The target is a DUF3240 domain-containing protein from Marinicella: MNDPQLLTIIIPLSMKNTLVDVLMAYQDISGFTMTKVAGFSRRHSQYNIKEQVAGYQNFFRIEVALSRVQVKPLLQHLCQFKDRFPLRYWLLPLTDTGVIDPDSDCQAMDQDLPQSEDHHITKDSN

The starting design is a 64-residue minibinder: SEPPEAGLSPFDLELLRAYLRNASSAESVLEYFQVMAADSDPEEAARYRRLAAAFRRLWREYRR

Predicted complex (target, then binder):
Amino acid sequence: MNDPQLLTIIIPLSMKNTLVDVLMAYQDISGFTMTKVAGFSRRHSQYNIKEQVAGYQNFFRIEVALSRVQVKPLLQHLCQFKDRFPLRYWLLPLTDTGVIDPDSDCQAMDQDLPQSEDHHITKDSN
Amino acid sequence: SEPPEAGLSPFDLELLRAYLRNASSAESVLEYFQVMAADSDPEEAARYRRLAAAFRRLWREYRR
């Protein structure tokens, strides 16, 4: 339902609990996933001094799948805490999202995919 | 006229307001803070204990 989006958030490792506390206080998401990643950020003076000296930082990448109408309220909720951390985020539209469990009808899952037109129309037209 | 819970940052106070607004029960929020305290270093664990104590007091006041 409703134009699924993937919200991705990047935070320093030292801020994991801060972000999780904030997300756990928010009602309208089904959940999130976290992945530890390594990266480089040119403007990160708000991070602790050890992270700056190492030349690169370890981060958490947090991913939240939600509907488009849920995006602005969640970003506004995060913005209430902006003084605690700057966070980087981006949005990607999702083609679809779902759950596969013992009750799934695998036949129905094939029926909603759009088809590409360009590769079927190649050579016979005048 | 009572001041906010002593020893809490402005961030912690905003966080507590969000928990008070959204929580279905005090037990679920207190359990989260207790789990986080157990899984944290001593400084952060102390922070979660202050959050739990403040949440417990504010929950009673909010419900009355």
């Amino acid at each position: 339902m409703n134009d699924p989006q993937l919200l991705t958030i990047i935070i320093p490792l030292s801020m994991k609990n801060t972000l999780v506390d904030v997300l756990m206080a928010y009602q309208d998401i089904s959940g999130f996933t976290m992945t530890k990643v390594a990266g480089f950020s040119r403007r990160h003076s708000q991070y602790n001094i050890k992270e700056q000296v190492a030349g690169y930082q370890n981060f958490f990448r947090i991913e939240v799948a939600l509907s488009r109408v849920q995006v602005k309220p969640l970003l506004q909720h995060l913005c209430q805490f902006k003084d605690r951390f700057p966070l980087r985020y981006w949005l990607l539209p999702l083609t679809d999202t779902g759950v596969i469990d013992p009750d799934s009808d695998c036949q129905a899952m094939d029926q909603d995919l759009p088809q590409s037109e360009d590769h079927h129309i190649t050579k016979d037209s005048n | 006229s009572e001041p906010p819970e002593a020893g809490l940052s402005p961030f912690d106070l905003e966080l507590l307001r969000a928990y008070l607004r959204n929580a279905s029960s005090a037990e679920s929020v207190l359990e989260y803070f207790q789990v986080m305290a157990a899984d944290s270093d001593p400084e952060e664990a102390a922070r979660y204990r202050r959050l739990a104590a403040a949440f417990r007091r504010l929950w009673r006041e909010y419900r009355r």

The site is mostly helical and spans two stretches of the target, N17 to Q27 and H77 to R84. The binder's first helix lays F11 and L15 against a patch that includes target V22 and F81, while its second and third helices bring Y32, R47 and Y48 to target D21. All structures and outcomes here are computed predictions, not measurements. Each candidate is compared with the parent sequence, meaning the best design so far.

How do A18→V and Y48→Q affect the binder's recognition of the target?

Predicted recognition suffers greatly, and the candidate has no reliable placement. In the parent sequence, binder A18 grazes target A25 and H77, while binder Y48 rests against target D21 and hydrogen-bonds to it. Valine may crowd the first spot, and glutamine may fail to replace the ring at the second.

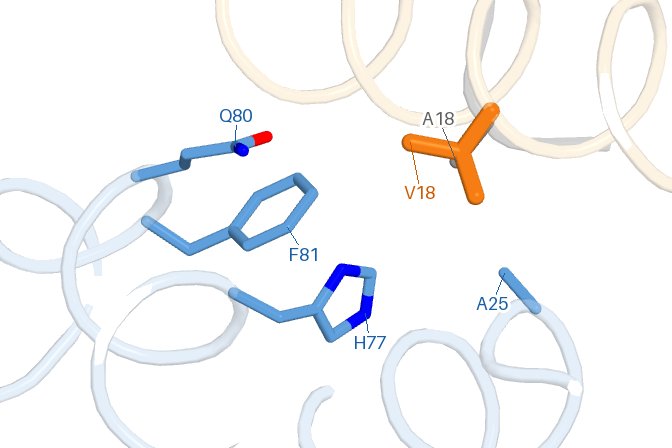
A18→V is overlaid on the parent pose near target A25, H77, Q80 and F81, with the old side chain gray, the new one orange and target residues blue. Only one of the repeated predictions is pictured each time, with dashes for its possible hydrogen bonds; the text follows the consensus of the predictions, so the two can differ.

Would you expect E14→R and A26→L to loosen the binder's hold?

No, the predicted hold tightens, and both are carried forward. On helix 1, binder E14 only leans on target F81. Arginine keeps that contact, hydrogen-bonds to the backbone of target Q80 and forms a salt bridge with target D83, which glutamate could not do. Binder R21 also gains a hydrogen bond to target Q80. Position 26 on helix 2 makes no lasting contact before or after, so arginine is the likelier cause, though it is not tested alone.

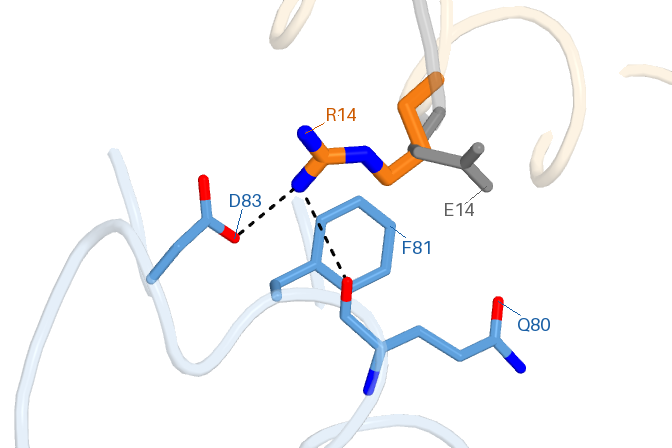
E14→R is shown with target Q80, F81 and D83.

Could you tell me whether A18→D and N22→K improve affinity?

No, predicted affinity drops sharply, with no dependable pose. Binder A18 sits lightly against target A25, H77 and F81, where aspartate might suffer from partial burial of its charge. A turn further along, binder N22 hydrogen-bonds to the backbone of target A25, a link that the longer lysine may not reproduce.

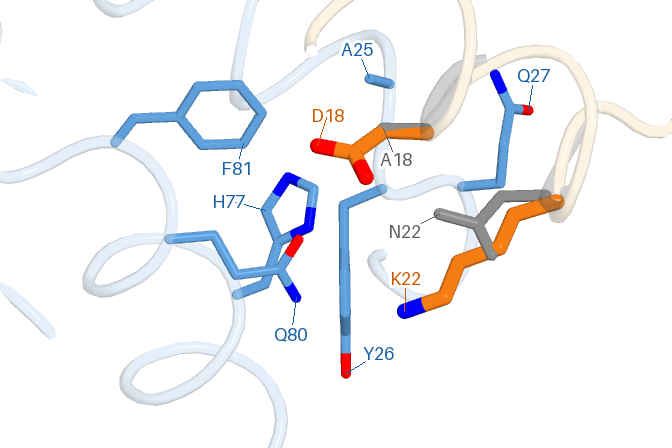
N22→K and A18→D are overlaid on the parent pose near target A25, Y26, Q27, H77 and F81.

What do Y19→F and S24→K do to recognition?

Modelled recognition improves, and both join the parent sequence. Binder position 19 gives up its hydrogen bond to the backbone of target D21, but its ring still lies against target M24 and A25. This suggests that nonpolar packing matters more there than the hydroxyl. Binder loop position 24 only brushes target Q27 as either residue, and the contacts do not clearly explain the gain.

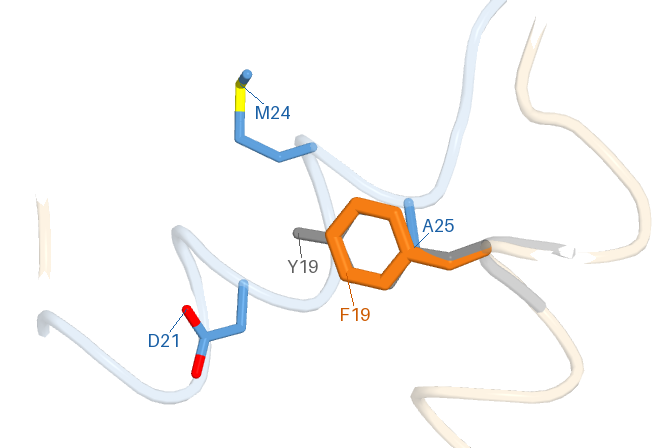
Y19→F is shown with target D21, M24 and A25.

Would L15→Y and R47→M loosen the hold?

Yes, the computed hold loosens greatly, and no convincing complex emerges. Binder L15 nestles against target D21 and V22, where tyrosine may be too bulky. Binder R47 forms a salt bridge with target D21, which uncharged methionine cannot do. Either change could be responsible.

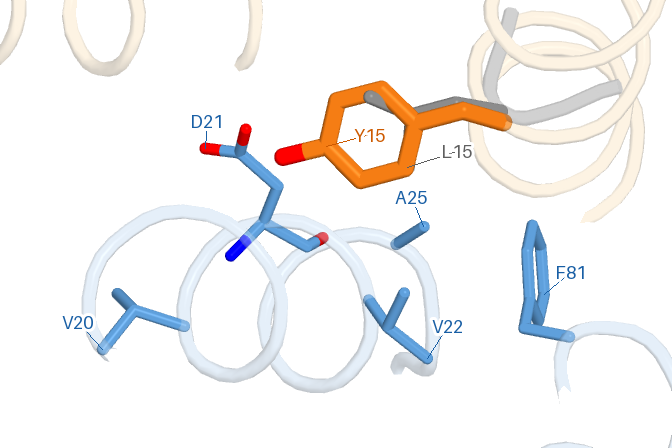
L15→Y is overlaid on the parent pose near target V20, D21, V22, A25 and F81.

Do R14→K and A23→E improve affinity?

No, predicted affinity falls steeply, leaving the pose uncertain. Lysine keeps the charge of binder R14, but lacks the broad guanidinium group that may let arginine engage target Q80 and D83 together. Binder A23, in a loop, hardly meets target Q27, yet a new negative charge there could also contribute.

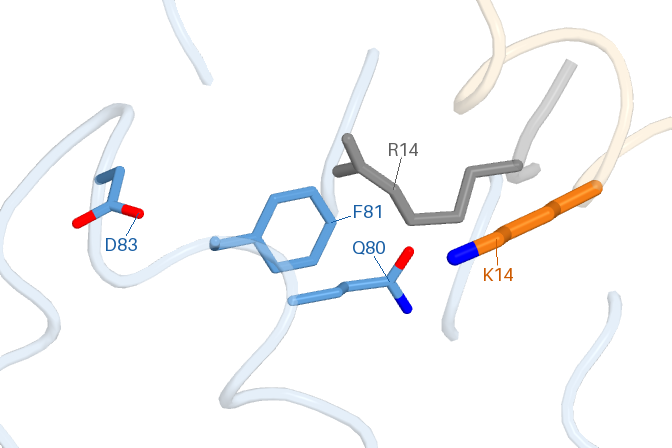
R14→K is shown with target Q80, F81 and D83.

How does recognition respond to L15→W and F19→V?

It is predicted to suffer badly, and the binder cannot be placed with confidence. Tryptophan may overfill the space that binder L15 occupies against target D21 and V22. Valine may have the opposite problem, being too short to cover target M24 and A25 as binder F19 does.

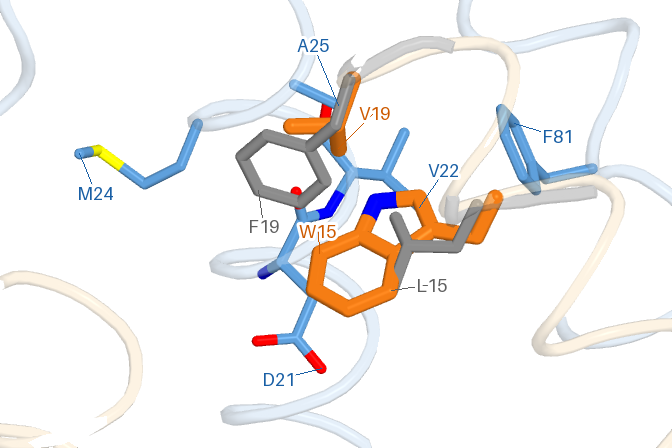
L15→W and F19→V are overlaid on the parent pose near target D21, V22, M24, A25 and F81.

Should we expect F11→E and A18→S to loosen the hold?

Yes, the modelled hold is far looser, with no trustworthy pose. Binder F11 sits among target T18, V22, F81 and R84, and glutamate would put a charge where the ring covers largely nonpolar surface. Serine adds polarity at binder position 18, and its share of the loss is unknown.

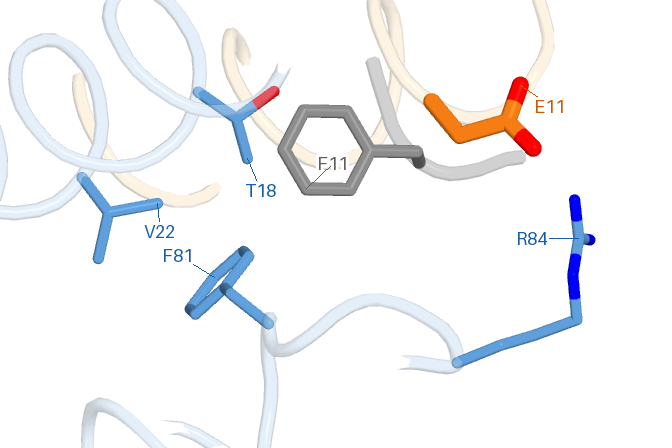
F11→E is shown with target T18, V22, F81 and R84.

Is affinity improved by N22→H and E44→Y?

No, computed affinity drops. Binder N22 hydrogen-bonds to the backbone of target A25 and touches Q27, whereas histidine rests on target Y26. On helix 3, binder E44 hydrogen-bonds to target N17, while tyrosine merely lies against it. Binder Y32 also loses its bond to the backbone of target D21. The new packing apparently does not repay the lost hydrogen bonds.

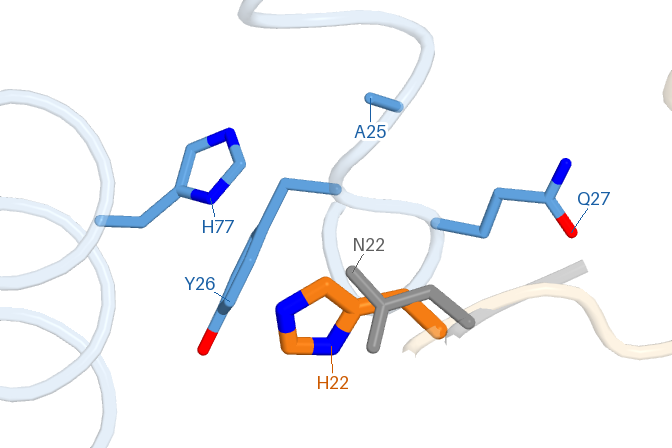
N22→H is shown with target A25, Y26, Q27 and H77.

Could you help me understand the effect of A23→P and Y48→N on recognition?

Predicted recognition suffers greatly. Binder Y48 both packs against target D21 and hydrogen-bonds to it, but the shorter asparagine makes no consistent contact, which probably explains much of the loss. Proline skims target Q27 as alanine does, though it may reshape the loop. A new hydrogen bond from binder K24 to the backbone of target M24 does not compensate.

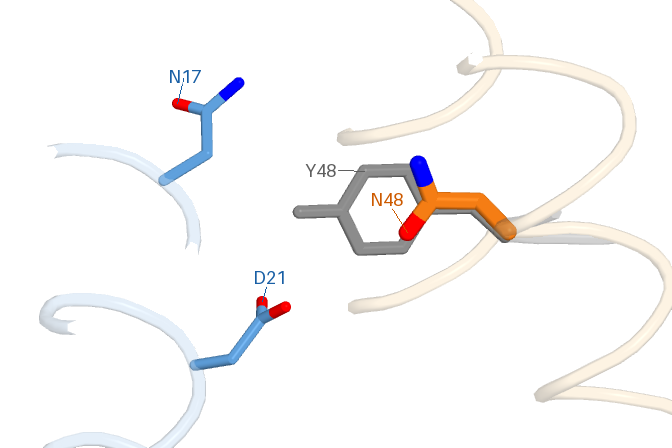
Y48→N is shown with target N17 and D21.

Would the hold loosen with F11→E and F19→M?

Yes, it is predicted to loosen severely, and the binding arrangement is unresolved. Helix 1 loses two aromatic rings, one facing target V22 and F81 and the other facing target M24 and A25. Because F11→E also appears in an earlier large loss, this says little about methionine itself.

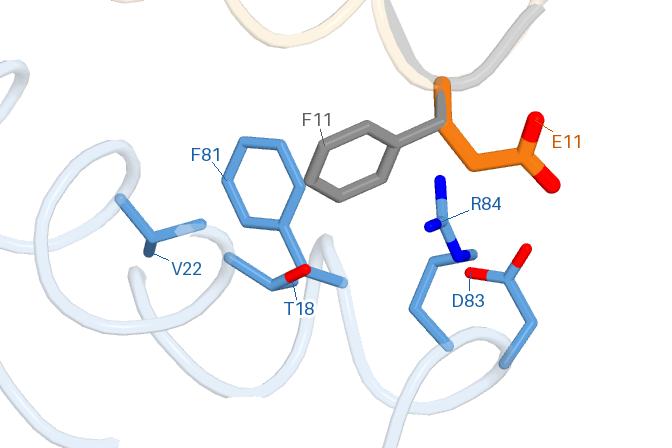
F11→E is overlaid on the parent pose near target T18, V22, F81, D83 and R84.

Can L15→Y and E44→H improve affinity?

No, expected affinity is far lower, without a reliable pose. Histidine may disrupt the hydrogen bond from binder E44 to target N17. An aromatic replacement for binder L15 again accompanies a large loss, which suggests limited room beside target D21 and V22, although a second substitution is present each time.

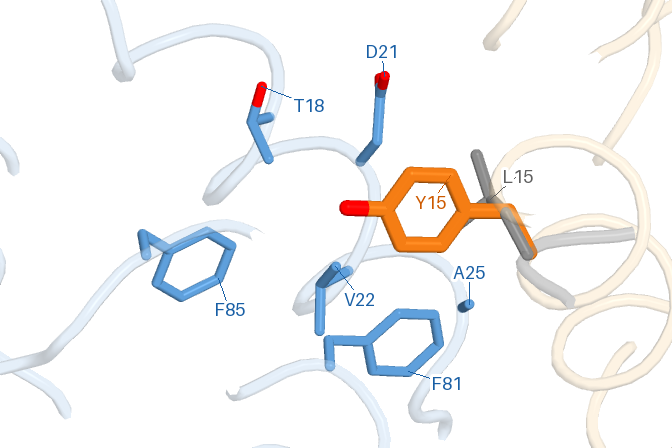
L15→Y is overlaid on the parent pose near target T18, D21, V22, A25 and F81.

What happens to recognition with F11→S and R21→Q?

Modelled recognition suffers. Binder S11 touches target R84 and hydrogen-bonds to it, but loses the ring's contacts with target T18, V22 and F81. Glutamine gives up the slight contact between binder R21 and target Q80, and binder R47 now lies near the like charge of target R84. A hydrogen bond seems a poor exchange for broad aromatic packing.

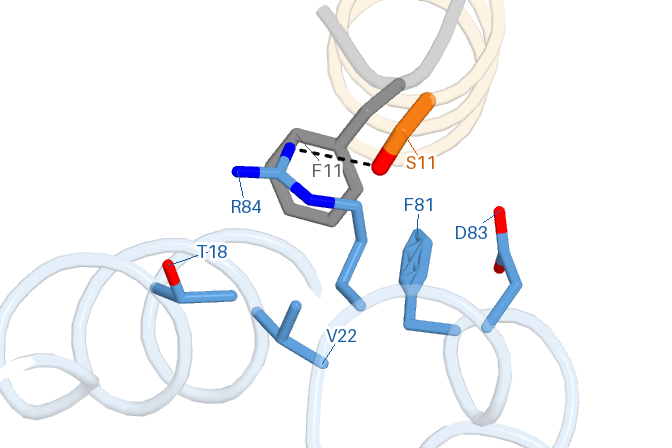
F11→S is shown with target T18, V22, F81, D83 and R84.

Are F19→I and K24→T likely to loosen the hold?

Yes, the predicted hold is much looser. Isoleucine at binder position 19 still meets target A25 but no longer reaches target M24, while threonine brushes target Q27 just as lysine does. The ring's reach and shape therefore appear to matter beyond simple hydrophobicity.

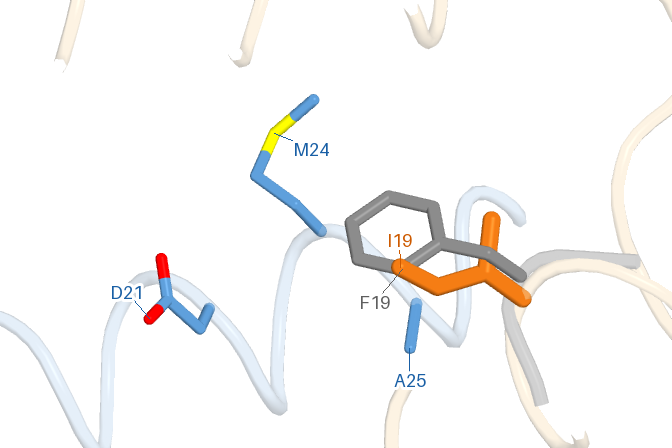
F19→I is shown with target D21, M24 and A25.

Could you say whether F19→A and R47→H improve affinity?

No, computed affinity drops heavily, and the binder's position is uncertain. Alanine leaves only a methyl group where binder F19 covers target M24 and A25. Histidine, shorter than arginine and mostly neutral, is unlikely to preserve the salt bridge to target D21.

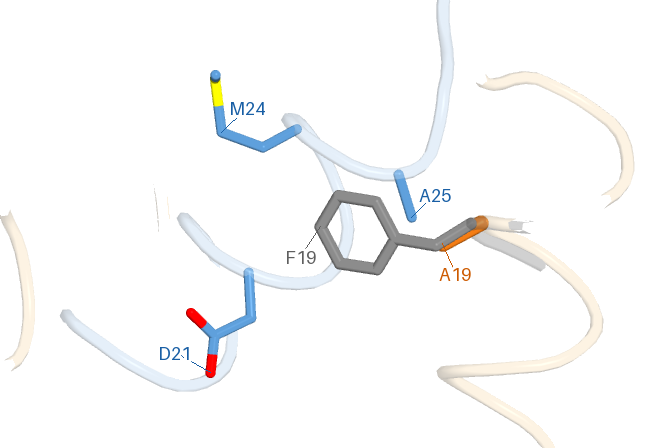
F19→A is overlaid on the parent pose near target D21, M24 and A25.

How do S40→N and P42→G affect recognition?

Predicted recognition improves, and both are kept. They lie in the binder loop before helix 3, where S40 scarcely reaches target N17 and the longer asparagine forms a hydrogen bond with it. Binder position 42 makes no stable contact as either residue. Glycine might help by letting the loop adjust, so the credit cannot be divided.

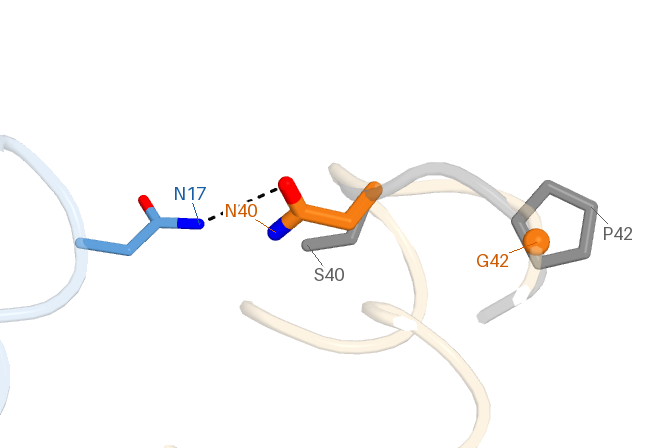
S40→N and P42→G are shown with target N17.

The best design overall carries E14→R, Y19→F, S24→K, A26→L, S40→N and P42→G. It is predicted to bind far better than the starting design, and its interface is modelled with confidence.

Its sequence is: SEPPEAGLSPFDLRLLRAFLRNAKSLESVLEYFQVMAADNDGEEAARYRRLAAAFRRLWREYRR

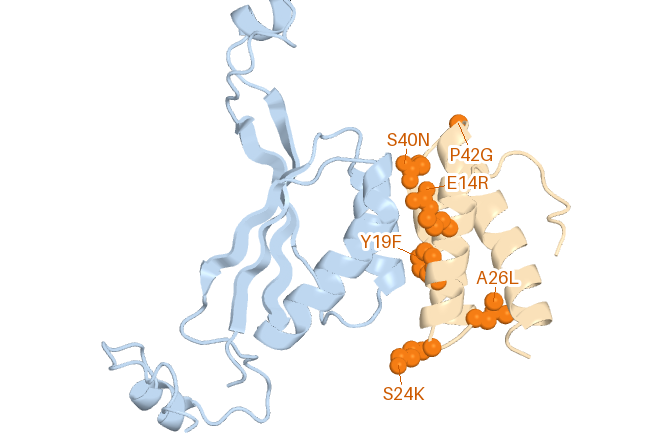
The final complex shows the target in pale blue and the binder in pale orange, with side chains that differ from the start as orange spheres.

Against this target, the predictions favor a first helix with closely fitted nonpolar side chains: an aromatic F11 among target T18, V22, F81 and R84, a medium-sized L15 against target D21 and V22, and the F19 ring over target M24 and A25. Alongside them, they favor a small binder A18, an R14 that reaches target Q80 and D83, and an N22 that bonds to the backbone of target A25.

The rest of the favored interface is largely polar. Target D21 receives hydrogen bonds from binder Y32 and Y48 and a salt bridge from binder R47. Target N17 is met by packing from binder M36 and hydrogen bonds from binder N40 and E44.

The predictions disfavor binders with an acidic or small polar residue at 11, a large aromatic at 15, a nonaromatic residue at 19, or replacements for R47 and Y48 that give up target D21. Even lysine at 14 cannot be assumed to stand in for arginine. Since the substitutions all come in pairs, each single-position preference remains an inference.